# Fitting a nanobody to the helices of an mCpol domain

How can a binder cover aromatic rings while also satisfying the acids and amides beside them? That is the problem posed by a largely helical site on an mCpol domain-containing protein from Actinomadura.

The target: MMYAHFDGDDIGPKLELMLLDDDDDSARSYSHSISQALAWVREYMTNKGATVVVAGGDDLVARWPSNFVTIDDIEYMRSGFFETCGRTLSVGVGSRASEAASNLRRAKLQGKNQIVSAVVSFNQG

The starting nanobody: EVQLLESGGGLVQAGDSLRLSCAASGRTSSNFAMGWFRQAPGKEREFVAAINLISGKTYYADSVKGRFTISRDNAKNTVYLQMNSLKPEDTAIYYCAALRVTGLSGGVSTWRVDYWGQGTQVTVSS

The predicted pose of the binder on its target:
Amino acid sequence: MMYAHFDGDDIGPKLELMLLDDDDDSARSYSHSISQALAWVREYMTNKGATVVVAGGDDLVARWPSNFVTIDDIEYMRSGFFETCGRTLSVGVGSRASEAASNLRRAKLQGKNQIVSAVVSFNQG
Amino acid sequence: EVQLLESGGGLVQAGDSLRLSCAASGRTSSNFAMGWFRQAPGKEREFVAAINLISGKTYYADSVKGRFTISRDNAKNTVYLQMNSLKPEDTAIYYCAALRVTGLSGGVSTWRVDYWGQGTQVTVSS
Repeated sequence: MMYAHFDGDDIGPKLELMLLDDDDDSARSYSHSISQALAWVREYMTNKGATVVVAGGDDLVARWPSNFVTIDDIEYMRSGFFETCGRTLSVGVGSRASEAASNLRRAKLQGKNQIVSAVVSFNQG
Repeated sequence: EVQLLESGGGLVQAGDSLRLSCAASGRTSSNFAMGWFRQAPGKEREFVAAINLISGKTYYADSVKGRFTISRDNAKNTVYLQMNSLKPEDTAIYYCAALRVTGLSGGVSTWRVDYWGQGTQVTVSS
């Protein structure tokens, strides 16, 4: 059983800047695009046979049996997230939910916009 | 696991309009984008237009910009290509495609095609 924790990078700071600039139309459109992008990631994971454990406003936790979801699938979801909303997606992968969360924290601390797994870190920039 | 069915091709005169349709079936809920390519006799298949099925963002080849419009009907899993002001050089087989985005900065030209349709002939006479 594998777990992934997906988390949008710098979602809050970009939204905050738009509101500080009194551009609430852009803030509304941006917020909607994040939701659309995460919904698509959720649908993609479900269609690959994964179970969604947690779905938040800017993050997602899912689990799957070995080999149902590949690193190439995760890179595809990261690319689609970016193309849809303009923000990057960091991902932690592990054999337990706690390991996926720890690897996500490492991805965030190592510069964001990457996958960290139990075996290999991947950086796409 | 996605099948694409084009329709709406035919023979028209220069200056006419034509609307192509592409209906997707199968596991369509995770599709990222759909679009159109065309292949004229003796030429390589070229990109025409695409739409991000999630956001509705559209992309066009320079040769068709301002004349062609791509749109979607998510309820029908269908994408349309409205072709206005047709020219003889638009004569080609038009292929529907399901597209996957690749990379974080490459643009549509770097995207890959997951599934092709069978194609529909468009012929524009002078």

All structures and binding outcomes here are computed, not measured. Numbering is sequential along each chain and follows no antibody scheme. Residues belong to the binder unless marked as the target's, and each mutant is made from the incumbent, the best design so far.

## Mutant 1

Should F32->L + V101->P bind worse than the starting design?

No, it is predicted to bind better, and it becomes the incumbent. In CDR1, L32 keeps the old contacts with target W40, Y76, G80 and E83 and adds a backbone hydrogen bond to target Y76. The backbone bond from S30 also switches there from target W40. In CDR3, P101 leaves target Y76 but stays against target S79 and E83. Proline may steady the loop, though neither substitution is tested alone.

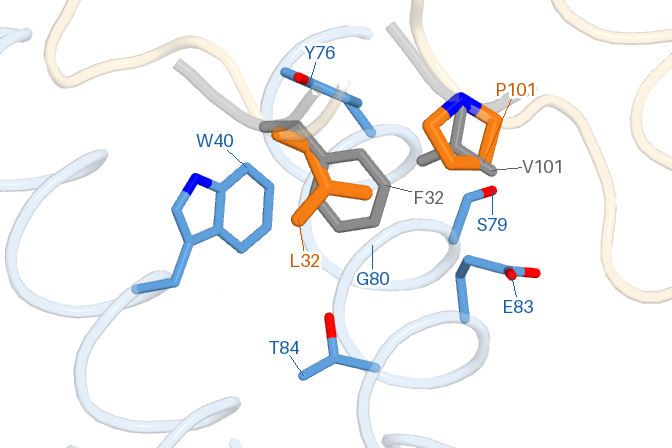
F32->L + V101->P near target W40, Y76 and E83, with old side chains gray, new ones orange and target residues blue. The close-ups each come from a single predicted structure, whose polar contacts are dashed; a bond that most other predictions lack is treated as absent in the text.

## Mutant 2

Does S29->A + S55->N bind less or more avidly than the incumbent?

About equally, by prediction, so the incumbent stays. A29 loses a hydrogen bond to target N47, while N55 in CDR2 gains one to the backbone of target T84. The two may cancel.

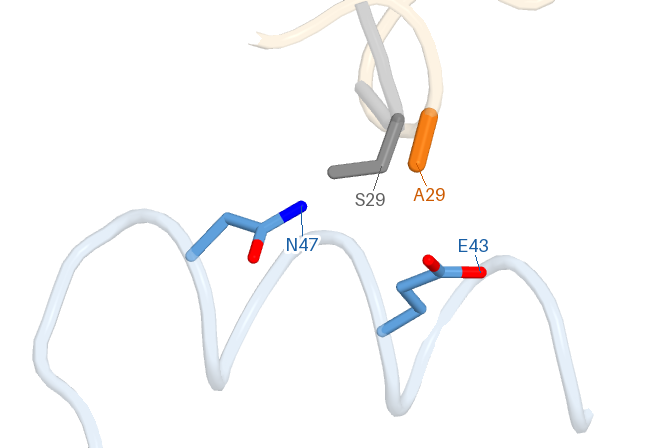
S29->A beside target E43 and N47.

## Mutant 3

Is I54->W + D114->L worth making?

Probably, yes: a gain is predicted, and both substitutions carry forward. In CDR2, W54 lies across target A39, W40 and E43, whereas isoleucine lay against target Q36, W40 and T84. In CDR3, L114 meets target Y76, replacing an aspartate with no steady partner. Either could help by burying nonpolar surface. The S30 backbone bond returns to target W40, and L32 loses its bond to target Y76.

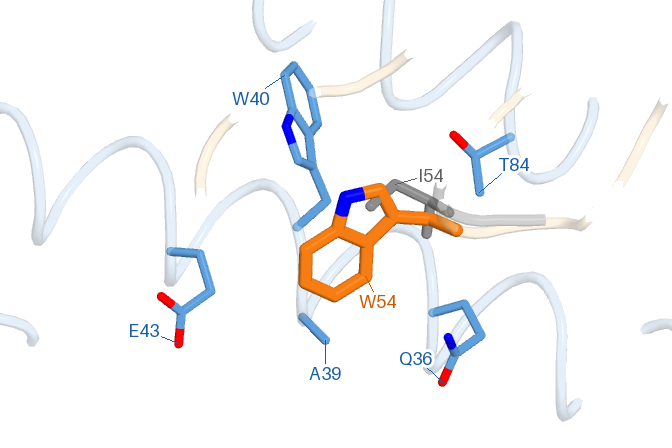
I54->W among target Q36, A39, W40, E43 and T84.

## Mutant 4

Does R27->K + G103->N loosen the binder's hold?

No, the modelled hold is about the same, and the incumbent remains. Hydrogen bonds from R27 to target N47 and from G103 to target S79 disappear, as does L104's contact with target F82. These contacts may contribute little.

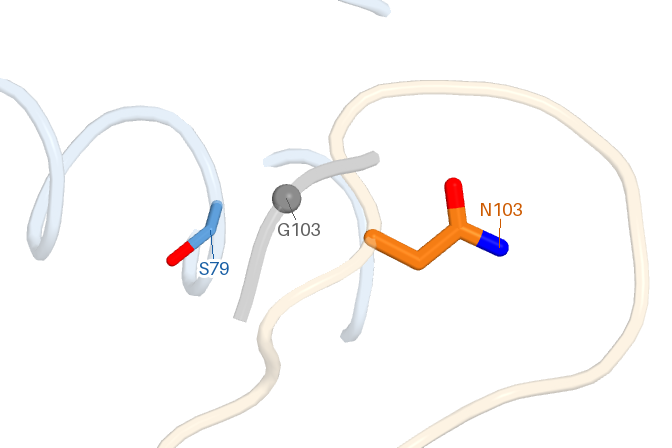
G103->N beside target S79.

## Mutant 5

Does S30->I + W111->Y bring stronger binding?

No, predicted binding weakens. I30 still touches target Y44 and N47 but loses serine's hydrogen bonds to target W40 and N47, and CDR3 loses some contact with target S79. New bonds, including one from Y111 to target E83, apparently fail to compensate.

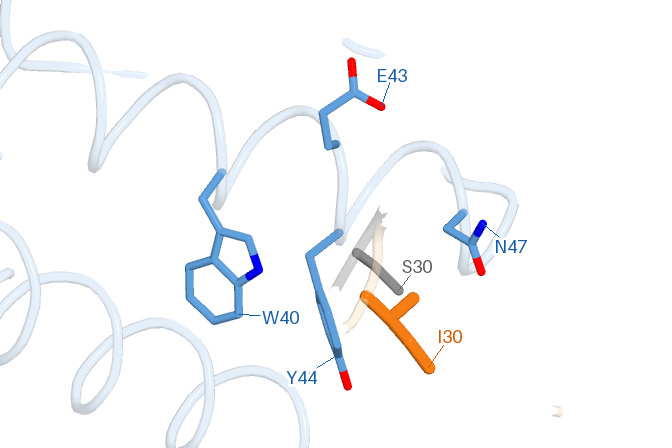
S30->I among target W40, E43, Y44 and N47.

## Mutant 6

Should S30->A + Y59->L bind worse than the incumbent?

Yes, worse binding is expected. Both substitutions remove a hydrogen-bonding hydroxyl, S30's to target N47 and Y59's to target E83, although S109 picks up that glutamate. This pair alone cannot show which loss matters.

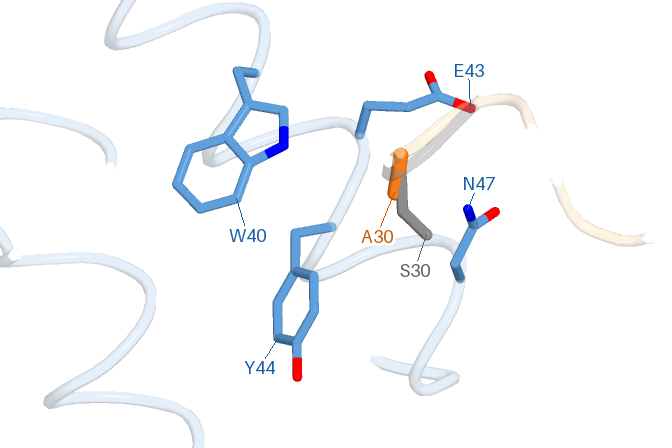
S30->A among target W40, E43, Y44 and N47.

## Mutant 7

Does S55->T + L104->D bind less or more avidly?

Far less avidly, by prediction, with no reliable bound structure to inspect. In the incumbent, S55 rests against target T84 and L104 against target S79 and F82. An extra methyl might crowd the first spot, or a charge might suit the second poorly.

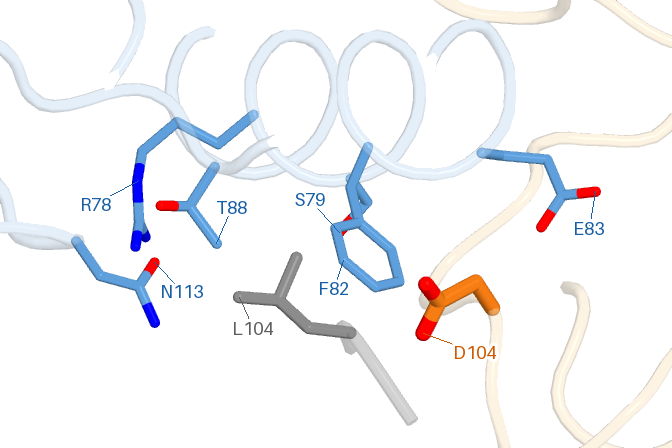
L104->D overlaid on the incumbent's pose, near target S79, F82 and E83.

## Mutant 8

Is R100->H + P101->A worthwhile?

Probably not: predicted binding falls steeply, and the binder's placement becomes uncertain. Histidine, shorter and mostly neutral, would likely forfeit R100's salt bridge to target D72. Alanine would relax the loop where P101 meets target Y76, S79 and E83.

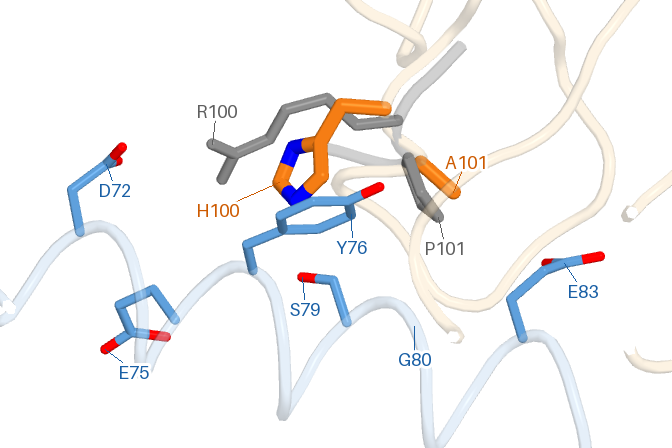
R100->H + P101->A overlaid on the incumbent's pose, near target D72, Y76 and S79.

## Mutant 9

Does S29->N + L104->N reduce the hold on the target?

No, the computed hold barely changes, so the incumbent stands. N29 preserves hydrogen bonds to target E43 and N47, though S30 loses its bond to the latter. N104 stays on target F82, trading contact with target S79 for a hydrogen bond to target N113.

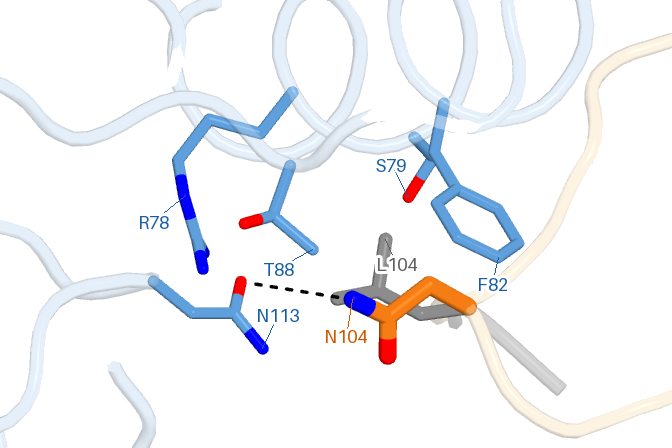
L104->N near target S79, F82 and N113.

## Mutant 10

Does S30->A + L104->R strengthen binding?

No, predicted binding roughly matches the incumbent's, and neither substitution is kept. A30 retains the backbone bond to target W40 and nestles against target Y44 and N47, while R104 finds no lasting partner. Since alanine is tolerated here, Y59->L becomes the likelier cause of mutant 6's decline.

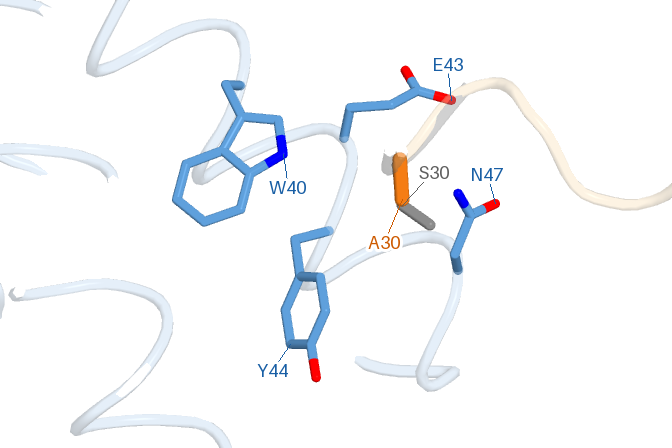
S30->A beside target W40, Y44 and N47.

## Mutant 11

Should we expect S30->Y + N52->T to bind worse?

Yes, it is predicted to be far worse, and no dependable complex emerges. Tyrosine may be too bulky for serine's place against target Y44 and N47, and threonine may miss N52's hydrogen bond to target T84.

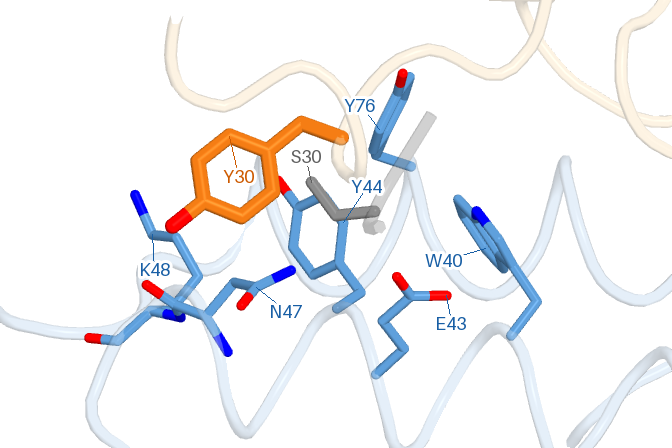
S30->Y near target W40, Y44, N47 and Y76.

## Mutant 12

Is R27->H + L99->F a less or more avid binder?

Much less avid, the prediction says, without settling on a bound arrangement. In the incumbent, R27 bonds to the backbone of target N47 and L99 only grazes target Y76. Mutant 4 tolerates losing that bond, so suspicion leans toward the bulkier F99, without clearing histidine.

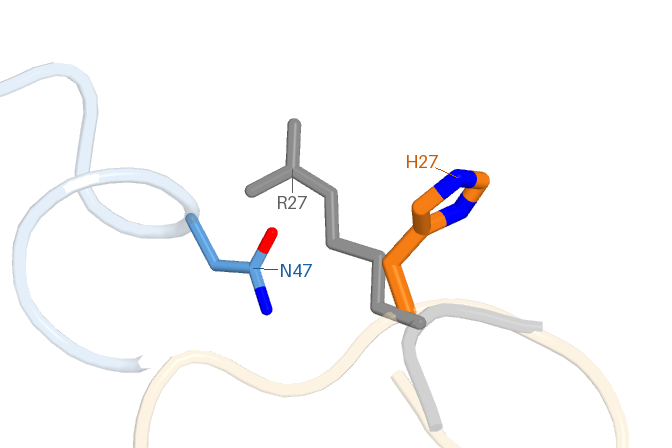
R27->H overlaid on the incumbent's pose, beside target N47.

## Mutant 13

Would L104->F + L114->V pay off?

Probably not, as a large drop is predicted. F104 extends leucine's contacts to target T88 and N113, but the shorter V114 no longer reaches target Y76. L32 also leaves that ring, and R100 loses its salt bridge to target D72. These losses may outweigh the added contact.

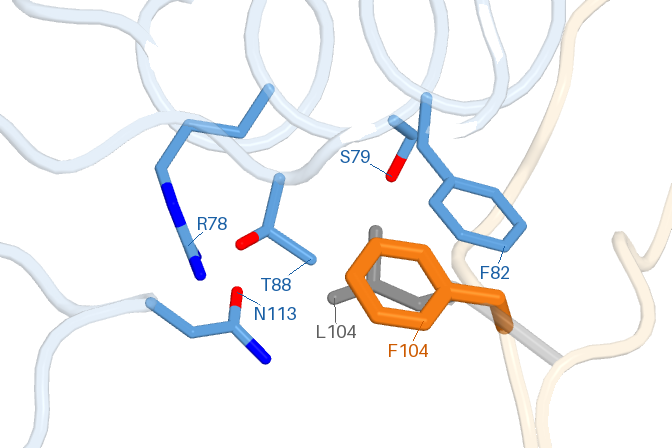
L104->F near target S79, F82, T88 and N113.

## Mutant 14

Does L32->F + L104->F weaken the hold?

Yes, the modelled hold is reduced. F32 adds contact with target E83 and F104 with target R78, yet Y59 loses its bond to target E83 and S55 leaves target T84. The larger rings may nudge CDR2 out of place.

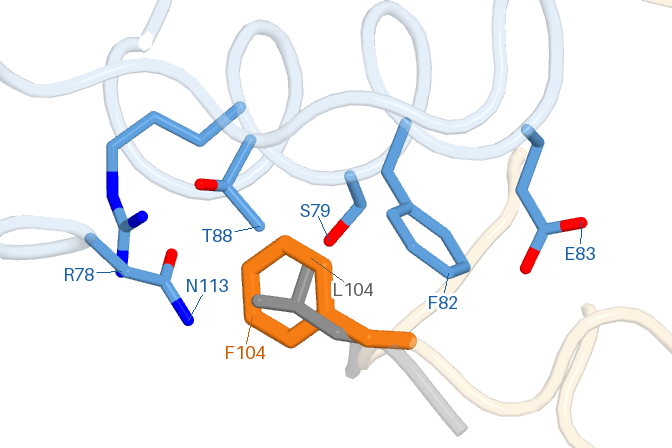
L104->F near target R78, S79 and F82.

## Mutant 15

Does S55->R + Y59->W produce stronger binding?

No, computed binding weakens greatly. R55 still touches target T84, but W59 loses tyrosine's bond to target E83, and CDR1 loses some packing against target N47 and Y76. This fits a role for Y59's hydroxyl, though arginine may share the blame.

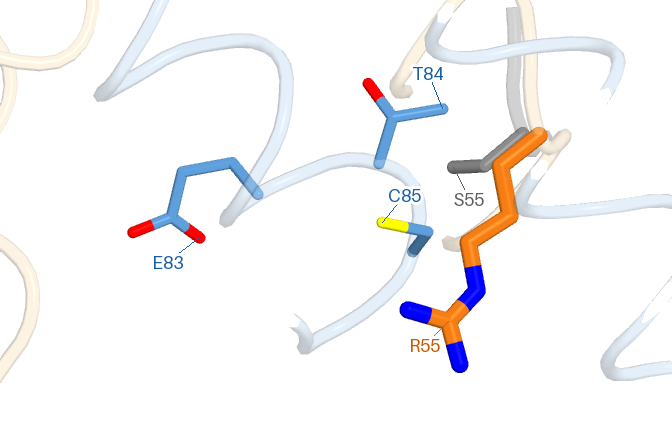
S55->R beside target E83, T84 and C85.

## Mutant 16

Should N52->E + K57->E bind worse than the incumbent?

Yes, far worse by prediction, with no trustworthy structure. In the incumbent, N52 bonds to target T84 and K57 brushes target E83. Two new carboxylates near that glutamate would plausibly be repelled.

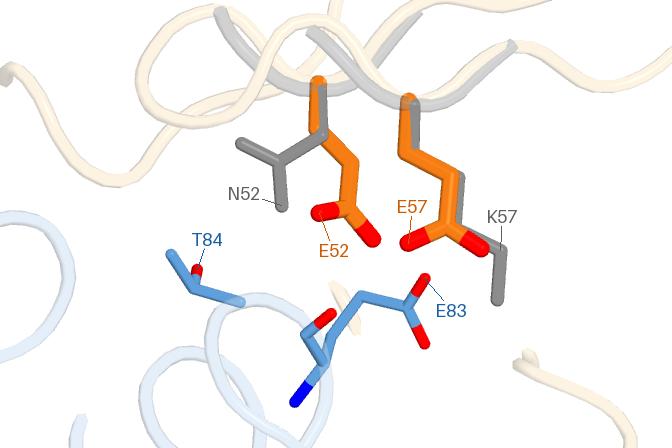
N52->E + K57->E overlaid on the incumbent's pose, near target E83 and T84.

## Mutant 17

Does S55->T + L104->N bind less or more avidly?

Far less avidly, according to the prediction. T55 only skims target T84, where serine packed, while N104 touches target F82 and T88 and bonds to target N113. Because N104 is tolerated in mutant 9 and T55 also appears in mutant 7, the branched threonine is the likelier cause. The contacts do not explain so large a fall.

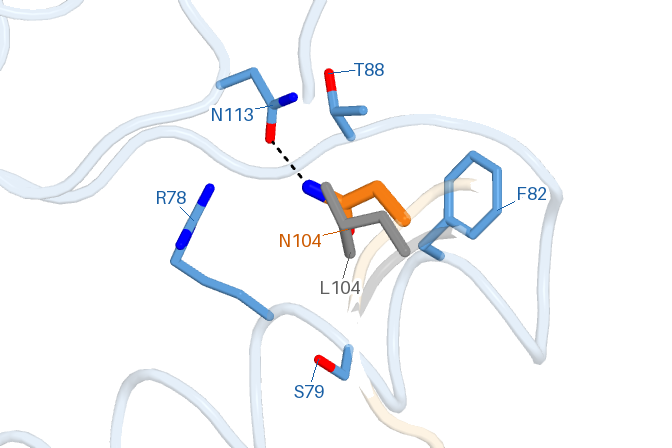
L104->N near target F82, T88 and N113.

## What this target wants

The best design is mutant 3, carrying F32->L + I54->W + V101->P + D114->L. It is predicted to bind far better than the start, through a confidently modelled interface.

Its sequence: EVQLLESGGGLVQAGDSLRLSCAASGRTSSNLAMGWFRQAPGKEREFVAAINLWSGKTYYADSVKGRFTISRDNAKNTVYLQMNSLKPEDTAIYYCAALRPTGLSGGVSTWRVLYWGQGTQVTVSS

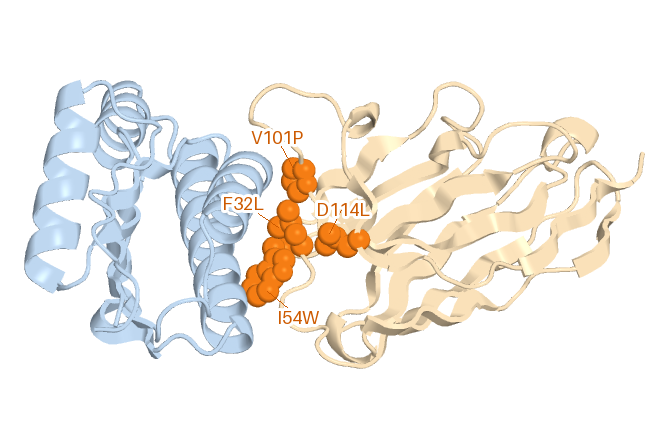
The final complex, with the target pale blue, the binder pale orange and side chains that differ from the start as orange spheres.

The predictions favor nonpolar cover for target W40 and Y76, supplied by L32, W54, P101 and L114, although these arrive in pairs and cannot be credited singly. Around them, they favor keeping polar partners: positive R100 for target D72, Y59's hydroxyl for target E83, and N52's amide for target T84. Binder position 30 appears to need a small residue, serine or alanine, and position 55 accepts serine or asparagine. Position 29 is more forgiving, and 104 tolerates asparagine or arginine.

With the same caution about paired substitutions, the predictions argue against bulk at binder positions 30 and 99, threonine or arginine at 55, phenylalanine or aspartate at 104, and acidic side chains facing target E83.